# Shaping a nanobody interface against a Chloroflexota cupin

The target was a cupin from Chloroflexota: MPLPNRTITVRRWTYPTPPSATSINRLMADEGMRPFTWQNNPNRMFNVRSHGYDKVLWVVSGTLELIAPDENRVYVLRSGDRADIPAGVRHGIKVSQAGVTCYEASQSGKLARR

The starting nanobody, numbered sequentially along its chain, was: EVQLQASGGGFVQPGGSLRLSCAASGATSGIYYMGWFRQAPGKEREFVSAIDVSDGYTHYYADSVKGRFTISRDNSKNTVYLQMNSLRAEDTATYYCAWSRDGPYEEVMDYWGQGTQVTVSS

Structure prediction before any mutation:
């Protein structure tokens, strides 16, 4: 009896050149995304939440922990690591002691909100 | 219902600074993101910056303004600020604030202010 569960997908950097802001921005644009950058100071924590859109989070530099409470799991994302967080999936973020800079974008269209 | 009041625009010389404010009033519970967008005449509206007002720490910037603009919020009120330093002629635009429950993206913004004009010229 299959239960379709949408979970976080994490992808490592597979290109021969090191990850960079320019290359990540271009890769996201090639997929039709409109990314913007964010960064945070070391050890920042974010409340667990979900969104009505598919979210892509791609680490440029530094490290973050992506907390997936419904999976009882924490993903560690470093430079070049990408997380795809489906709409409705709860997640939290903790920025490591090194801080983090990311590109973020939605990958699906806006969902209607009340 | 939420109402947004943007202010702080004006005329400034290149290299100067301005601080924009966006104050929200009305039924503001559950709003997590406030953002700034800008539109120059004849151009499409573009993202400038956004902040997650629920935690007050996550900040988003367009590449064109990163390092020059700083977004922040007032912890005790539903007010967001955009500090604009090292202004250039290309920053001339009407600046709009917007508010969302779901994300910092233009297409998910639920409420928009009327805008405040920023003009950078010598």
């Amino acid at each position: 009896m299959p239960l379709p569960n949408r979970t976080i997908t994490v992808r490592r950097w597979t290109y021969p050149t090191p990850p960079s802001a320019t290359s990540i921005n271009r890769l996201m644009a090639d997929e039709g995304m409109r990314p913007f950058t964010w960064q945070n100071n070391p050890n920042r924590m974010f409340n667990v939440r979900s969104h009505g859109y598919d979210k892509v989070l791609w680490v440029v530099s530094g490290t973050l922990e992506l907390i997936a409470p419904d999976e009882n799991r924490v993903y560690v994302l470093r430079s070049g690591d990408r997380a795809d967080i489906p709409a409705g999936v709860r997640h939290g973020i903790k920025v490591s002691q090194a801080g983090v800079t990311c590109y973020e974008a939605s990958q699906s269209g806006k969902l209607a909100r009340r | 219902e939420v109402q947004l009041q943007a202010s702080g625009g004006g005329f400034v010389q290149p290299g100067g600074s301005l601080r924009l404010s966006c104050a929200a009033s009305g039924a503001t519970s559950g709003i997590y993101y406030m953002g700034w967008f800008r539109q120059a005449p004849g151009k499409e509206r573009e993202f400038v910056s956004a902040i997650d007002v629920s935690d007050g720490y996550t900040h988003y910037y367009a590449d064109s303004v990163k390092g020059r603009f700083t977004i922040s919020r007032d912890n005790s009120k539903n007010t967001v600020y955009l500090q604009m330093n090292s202004l250039r002629a290309e920053d001339t635009a009407t600046y709009y604030c917007a508010w969302s429950r779901d994300g910092p993206y233009e297409e998910v913004m639920d409420y928009w202010g009327q805008g405040t004009q920023v003009t950078v010229s010598s």

Every structure and change in binding described here was predicted by computation, and none was measured.

## CDR3 beside target Phe36 and His51

The first candidate carried Tyr105Ala in the nanobody's CDR3 and was predicted to bind better than the starting design. The tyrosine had rested against target Phe36, Tyr53, Ala105 and Ser106 and hydrogen-bonded to target Glu104, whereas alanine only grazed target Phe36 and Ser106. Nanobody Asp102 also lost a backbone hydrogen bond to target Tyr53.

In exchange, nanobody Glu107 gained a hydrogen bond to target Ser106, and nanobody Val108 settled against target Tyr53. Removing a bulky ring may have let the rest of the loop fit more closely. This candidate became the reference, the best design so far and the basis for further replacements.

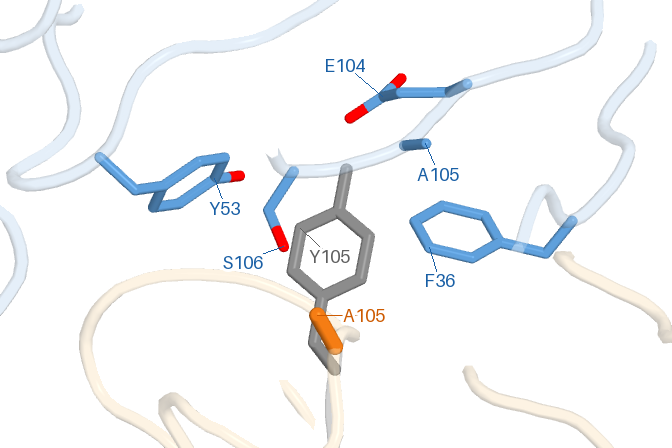
Tyr105Ala is shown with the old side chain in gray, the new one in orange, and target Phe36, Tyr53, Glu104 and Ser106 in blue. Here and below, any dashes link polar atoms that lie close in one sampled model; the discussion ignores those that don't recur across predictions.

Asp102Ser, also in CDR3, was computed to be unfavorable. Serine kept the backbone hydrogen bond to target His51, but lost aspartate's packing against target His51 and Tyr53 and its hydrogen bond to the backbone of target Gly52. The shorter side chain probably could not reach as far into this target loop, and aspartate was retained.

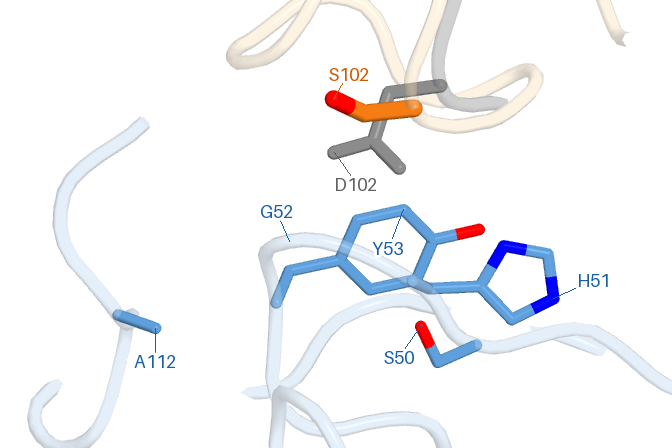
Asp102Ser is shown beside target His51, Gly52 and Tyr53.

With Asp102Phe at the same position, predicted binding was far weaker than for the reference. No reliable bound arrangement emerged, so the new contacts were unknown. A phenyl ring is much larger than a carboxylate and cannot take over its hydrogen bond to the target backbone, and either difference could have mattered.

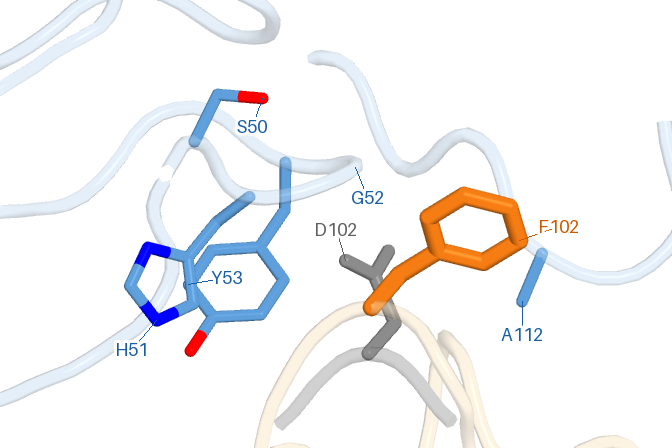
Asp102Phe is shown with target Ser50, His51, Gly52 and Tyr53.

## The loops facing target Arg49, Arg44 and Phe36

The next candidate combined Tyr33Phe in CDR1, Tyr57Phe in CDR2 and Pro104Glu in CDR3, and was predicted to bind far worse. In the reference, these positions respectively hydrogen-bonded to target Arg49, lay against target Arg44 and contacted target Phe36. The candidate could not be placed with confidence. Losing the hydroxyl at position 33 or bringing a charge to an aromatic surface might have been responsible, but the effects could not be separated.

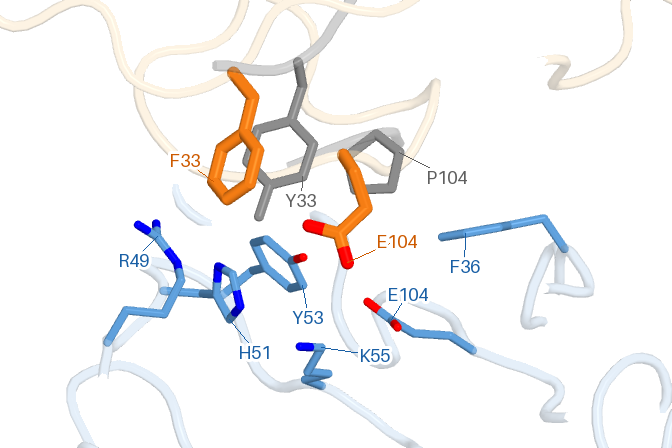
Pro104Glu and Tyr33Phe are shown with target Phe36, Arg49, His51 and Tyr53.

Together, Gly103Arg, Pro104Gln and Glu107Ser were computed to be strongly unfavorable. In the reference CDR3, Gly103 had brushed target Tyr53, Pro104 had leaned on target Phe36, and Glu107 had formed a salt bridge with target Arg34 and a hydrogen bond to target Ser106. The new geometry was uncertain. Glycine permits unusual backbone angles and proline restricts them, so replacing both may have reshaped the loop as it also lost an acidic group.

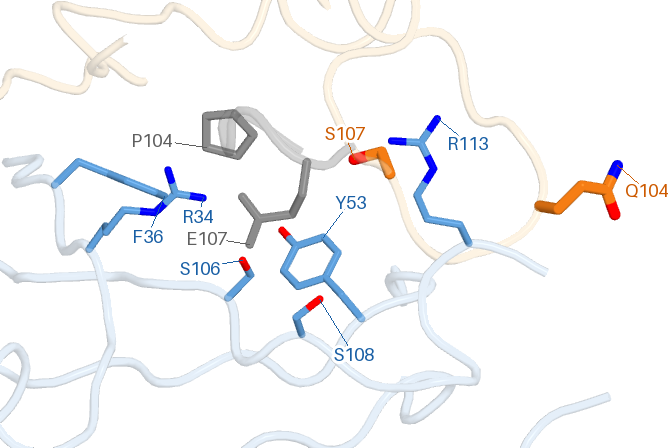
Glu107Ser and Pro104Gln are overlaid on the earlier design's pose near target Arg34, Phe36 and Ser106.

Predicted binding was also much weaker with Tyr33Arg and Tyr57His. The two nanobody tyrosines had contacted target Arg49 and Arg44, respectively, and no dependable complex showed what their replacements did. Arginine at position 33 would have faced another positive charge, which suggested repulsion, although the histidine could also have contributed.

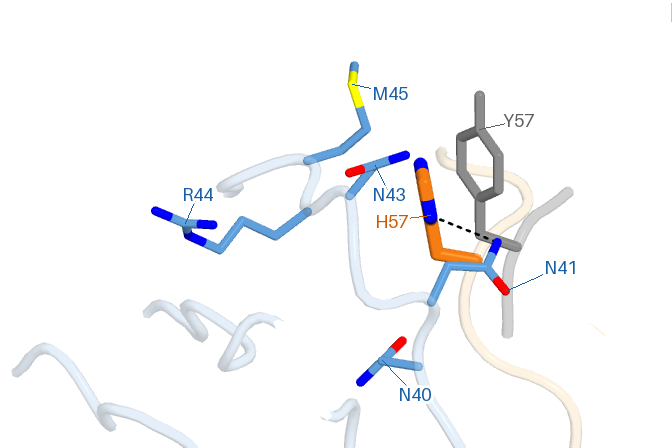
Tyr57His is shown beside target Asn40, Asn43 and Arg44.

A candidate bearing Tyr33Lys, Asp55Glu and Gly103Asp, one in each CDR, was predicted to bind far worse. It gave up the tyrosine that hydrogen-bonded to target Arg49, while nanobody Asp55 and Gly103 had only skimmed target Phe46 and Tyr53. Its placement was unresolved. Lysine near a target arginine and the loss of a flexible glycine were both plausible costs.

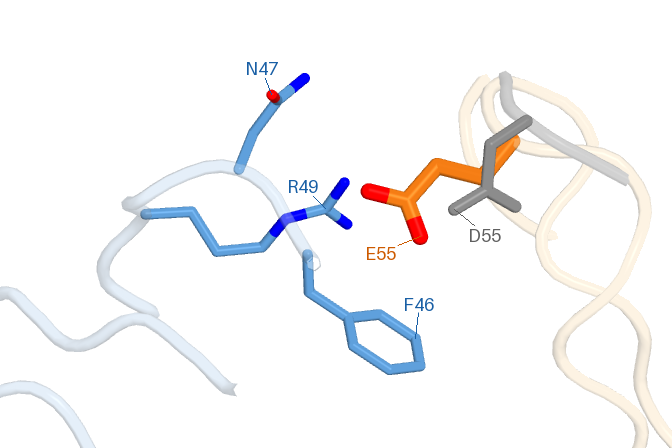
Asp55Glu is superimposed on the earlier design's pose beside target Phe46, Asn47 and Arg49.

The combination of Tyr57Pro, Ala105Met and Val108Leu was computed to be highly unfavorable. Before the change, nanobody Tyr57 had met target Arg44, Ala105 had lightly touched target Phe36 and Ser106, and Val108 had rested on target Tyr53. No trustworthy contacts were available afterward. Proline might have distorted CDR2, or the larger side chains might have crowded CDR3.

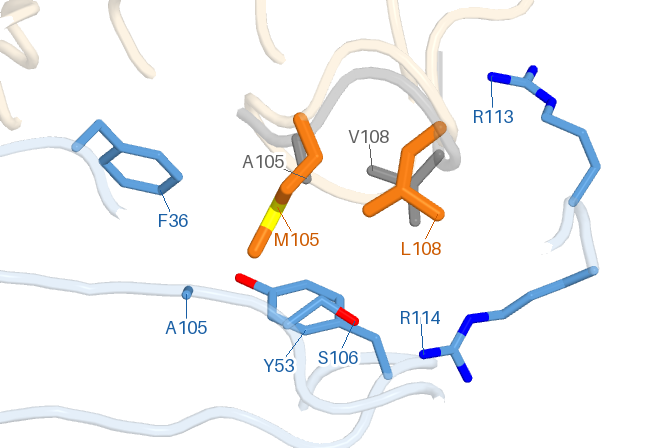
Ala105Met and Val108Leu are shown with target Phe36, Tyr53 and Ser106.

Ala105Lys alone made predicted binding far weaker. Where alanine had sat lightly beside target Phe36 and Ser106, lysine yielded no convincing bound structure. A long, charged side chain probably suited this partly aromatic site poorly. The reference still carried only Tyr105Ala.

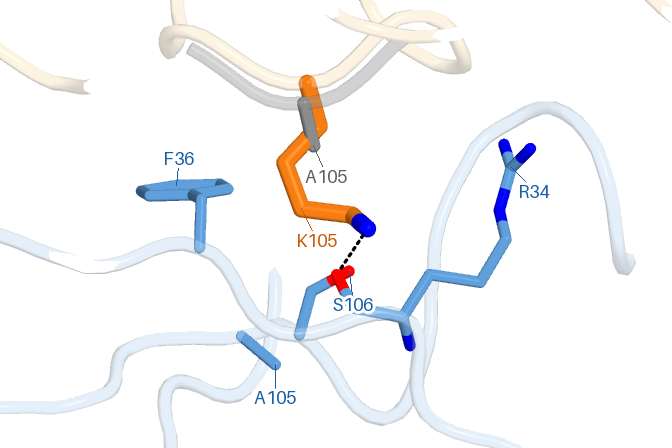
Ala105Lys is shown near target Arg34, Phe36 and Ser106.

## CDR2 at the target arginines and CDR3 at the His51 loop

The CDR2 pair Asp52Glu and Tyr57Ser was computed to be favorable. Glutamate preserved the salt bridge from position 52 to target Arg49, while serine kept only a marginal contact with target Arg44, where tyrosine had packed. The contacts did not explain the gain, although a longer acid might have reached its partner with less strain. Both replacements entered the reference, and neither could be credited alone.

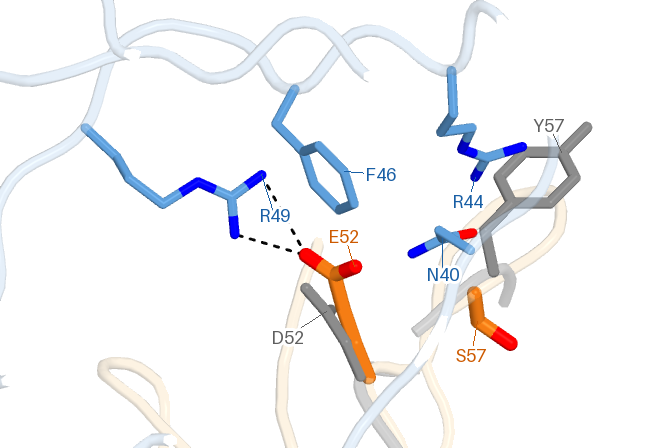
Asp52Glu and Tyr57Ser are shown with target Arg44, Phe46 and Arg49.

Against this new reference, a candidate with Asp102Thr and Glu106Asp was predicted to bind much worse. Nanobody Asp102 had engaged target His51 and Gly52, and nanobody Glu106 had formed a salt bridge with target Arg34. The candidate's contacts could not be assigned reliably. Threonine removed one carboxylate and aspartate shortened the reach of the other, so either interaction might have suffered.

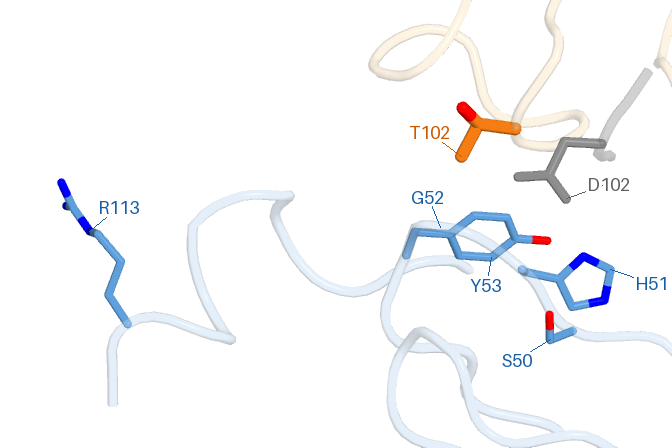
Asp102Thr is shown beside target His51, Gly52 and Tyr53.

Glu52Tyr with Asp102Glu gave far weaker predicted binding. The first replacement removed the charge that paired with target Arg49, and the second lengthened the side chain that hydrogen-bonded to the backbone of target Gly52. Without a credible complex, the cause remained open, but preserving a charge need not preserve hydrogen-bond geometry. Neither replacement was kept.

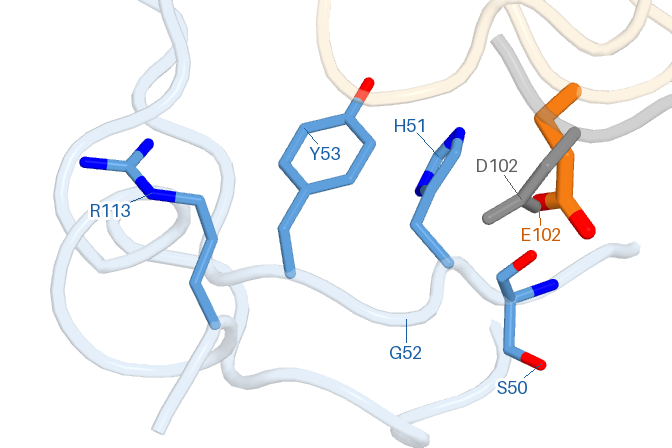
Asp102Glu is shown with target Ser50, His51, Gly52 and Tyr53.

## Around target Phe36, Tyr53 and the neighboring loop

A candidate with Val53Thr, Asp55Glu and Ala105Pro was predicted to bind better. Nanobody position 53 made no lasting target contact before or after. Position 55, previously without a steady partner, gained a hydrogen bond from its backbone to target Arg44. Proline at 105 fitted against target Phe36, Tyr53 and Ser106, where alanine had only grazed the latter two.

The compact proline ring may have filled the site without the bulk of tyrosine or the charge of lysine, though its contribution was not isolated. Asp55Glu had also appeared in an unfavorable combination, which showed how little a group's outcome says about each member. All three replacements were carried into the reference.

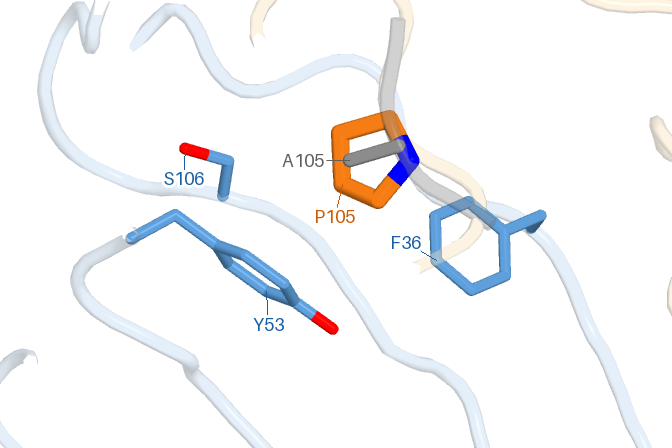
Ala105Pro is shown with target Phe36, Tyr53 and Ser106.

Asp102His, Pro104Ala and Val108Asp were jointly computed to be very unfavorable. The original CDR3 residues had contacted target His51 and Gly52, target Phe36, and target Tyr53, respectively. No firm placement was obtained. Possible costs included the missing carboxylate at 102, the lost ring at 104 and a charge against an aromatic surface at 108.

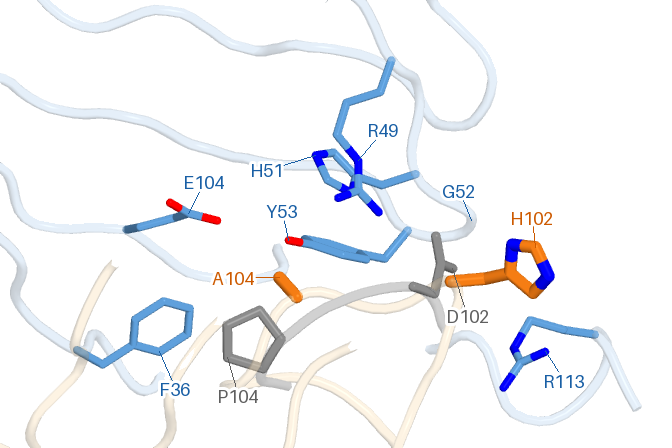
Asp102His and Pro104Ala are laid onto the earlier design's pose near target Phe36, His51 and Gly52.

With Pro104Phe alone, predicted binding was much weaker. Phenylalanine still contacted target Phe36, as proline had, but the interface changed elsewhere. Nanobody Glu55 lost its backbone hydrogen bond to target Arg44, nanobody Tyr60 lost its packing against target Phe36, and nanobody Thr58 exchanged target Trp38 for target Phe46. The larger ring may have kept its local contact by displacing the rest of the binder, and proline stayed.

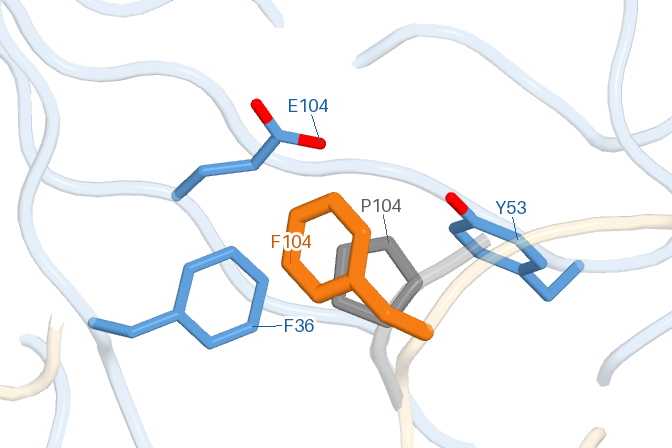
Pro104Phe is shown beside target Phe36, Tyr53 and Glu104.

Pairing Ile31Leu in CDR1 with Asp102Glu produced a candidate predicted to bind far worse. Nanobody Ile31 had made only glancing contact with target Arg49, whereas Asp102 had hydrogen-bonded to target His51 and Gly52. The new arrangement was uncertain. Earlier results at position 102 made glutamate the likelier cause, although it was never tested alone.

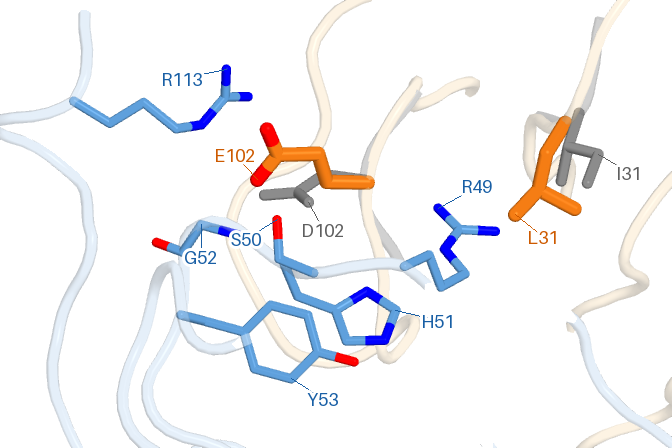
Asp102Glu and Ile31Leu are overlaid on the earlier design's pose with target Arg49, His51 and Gly52.

## The interface as a whole

The best design carried Asp52Glu, Val53Thr, Asp55Glu, Tyr57Ser and Tyr105Pro, and was predicted to bind far better than the starting nanobody.

Its sequence was: EVQLQASGGGFVQPGGSLRLSCAASGATSGIYYMGWFRQAPGKEREFVSAIETSEGSTHYYADSVKGRFTISRDNSKNTVYLQMNSLRAEDTATYYCAWSRDGPPEEVMDYWGQGTQVTVSS

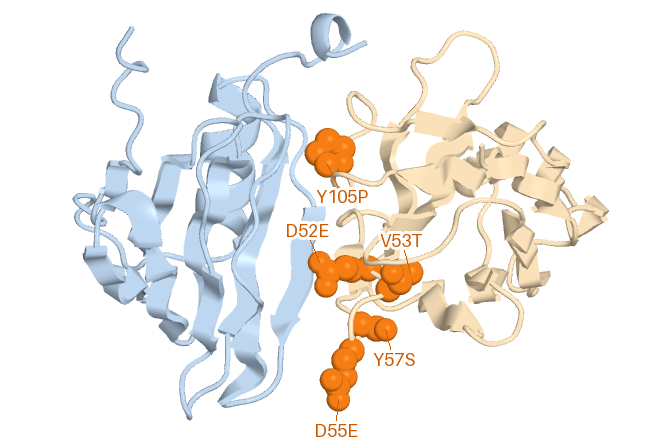
The final complex is shown with the target in pale blue, the nanobody in pale orange and the side chains that differ from the start as orange spheres.

The predictions favored compact, nonpolar CDR3 side chains against target Phe36 and Tyr53, supplied by nanobody Pro104, Pro105 and Val108. They also favored aspartate at 102, beside target His51 and Gly52. Toward target Arg49, the preferred designs kept Tyr33 and an acid at 52, while an aromatic ring at 57 appeared dispensable.

Nanobody Glu106 and Asp110 added salt bridges to target Arg34 and Arg113. In the framework, Phe47 and Tyr60 covered target Phe36, Tyr61 paired backbone to backbone with target Thr37, and Asp63 hydrogen-bonded to target Asn25 and Tyr103. These framework positions were never varied.

The clearest things to avoid, judging from predictions for single replacements, were serine or phenylalanine at nanobody position 102, phenylalanine at 104 and lysine at 105. Positive charge at 33 and replacement of Gly103 were disfavored only in combinations. Overall, the predictions favored acids facing the target's arginines and a closely fitting CDR3 without added bulk.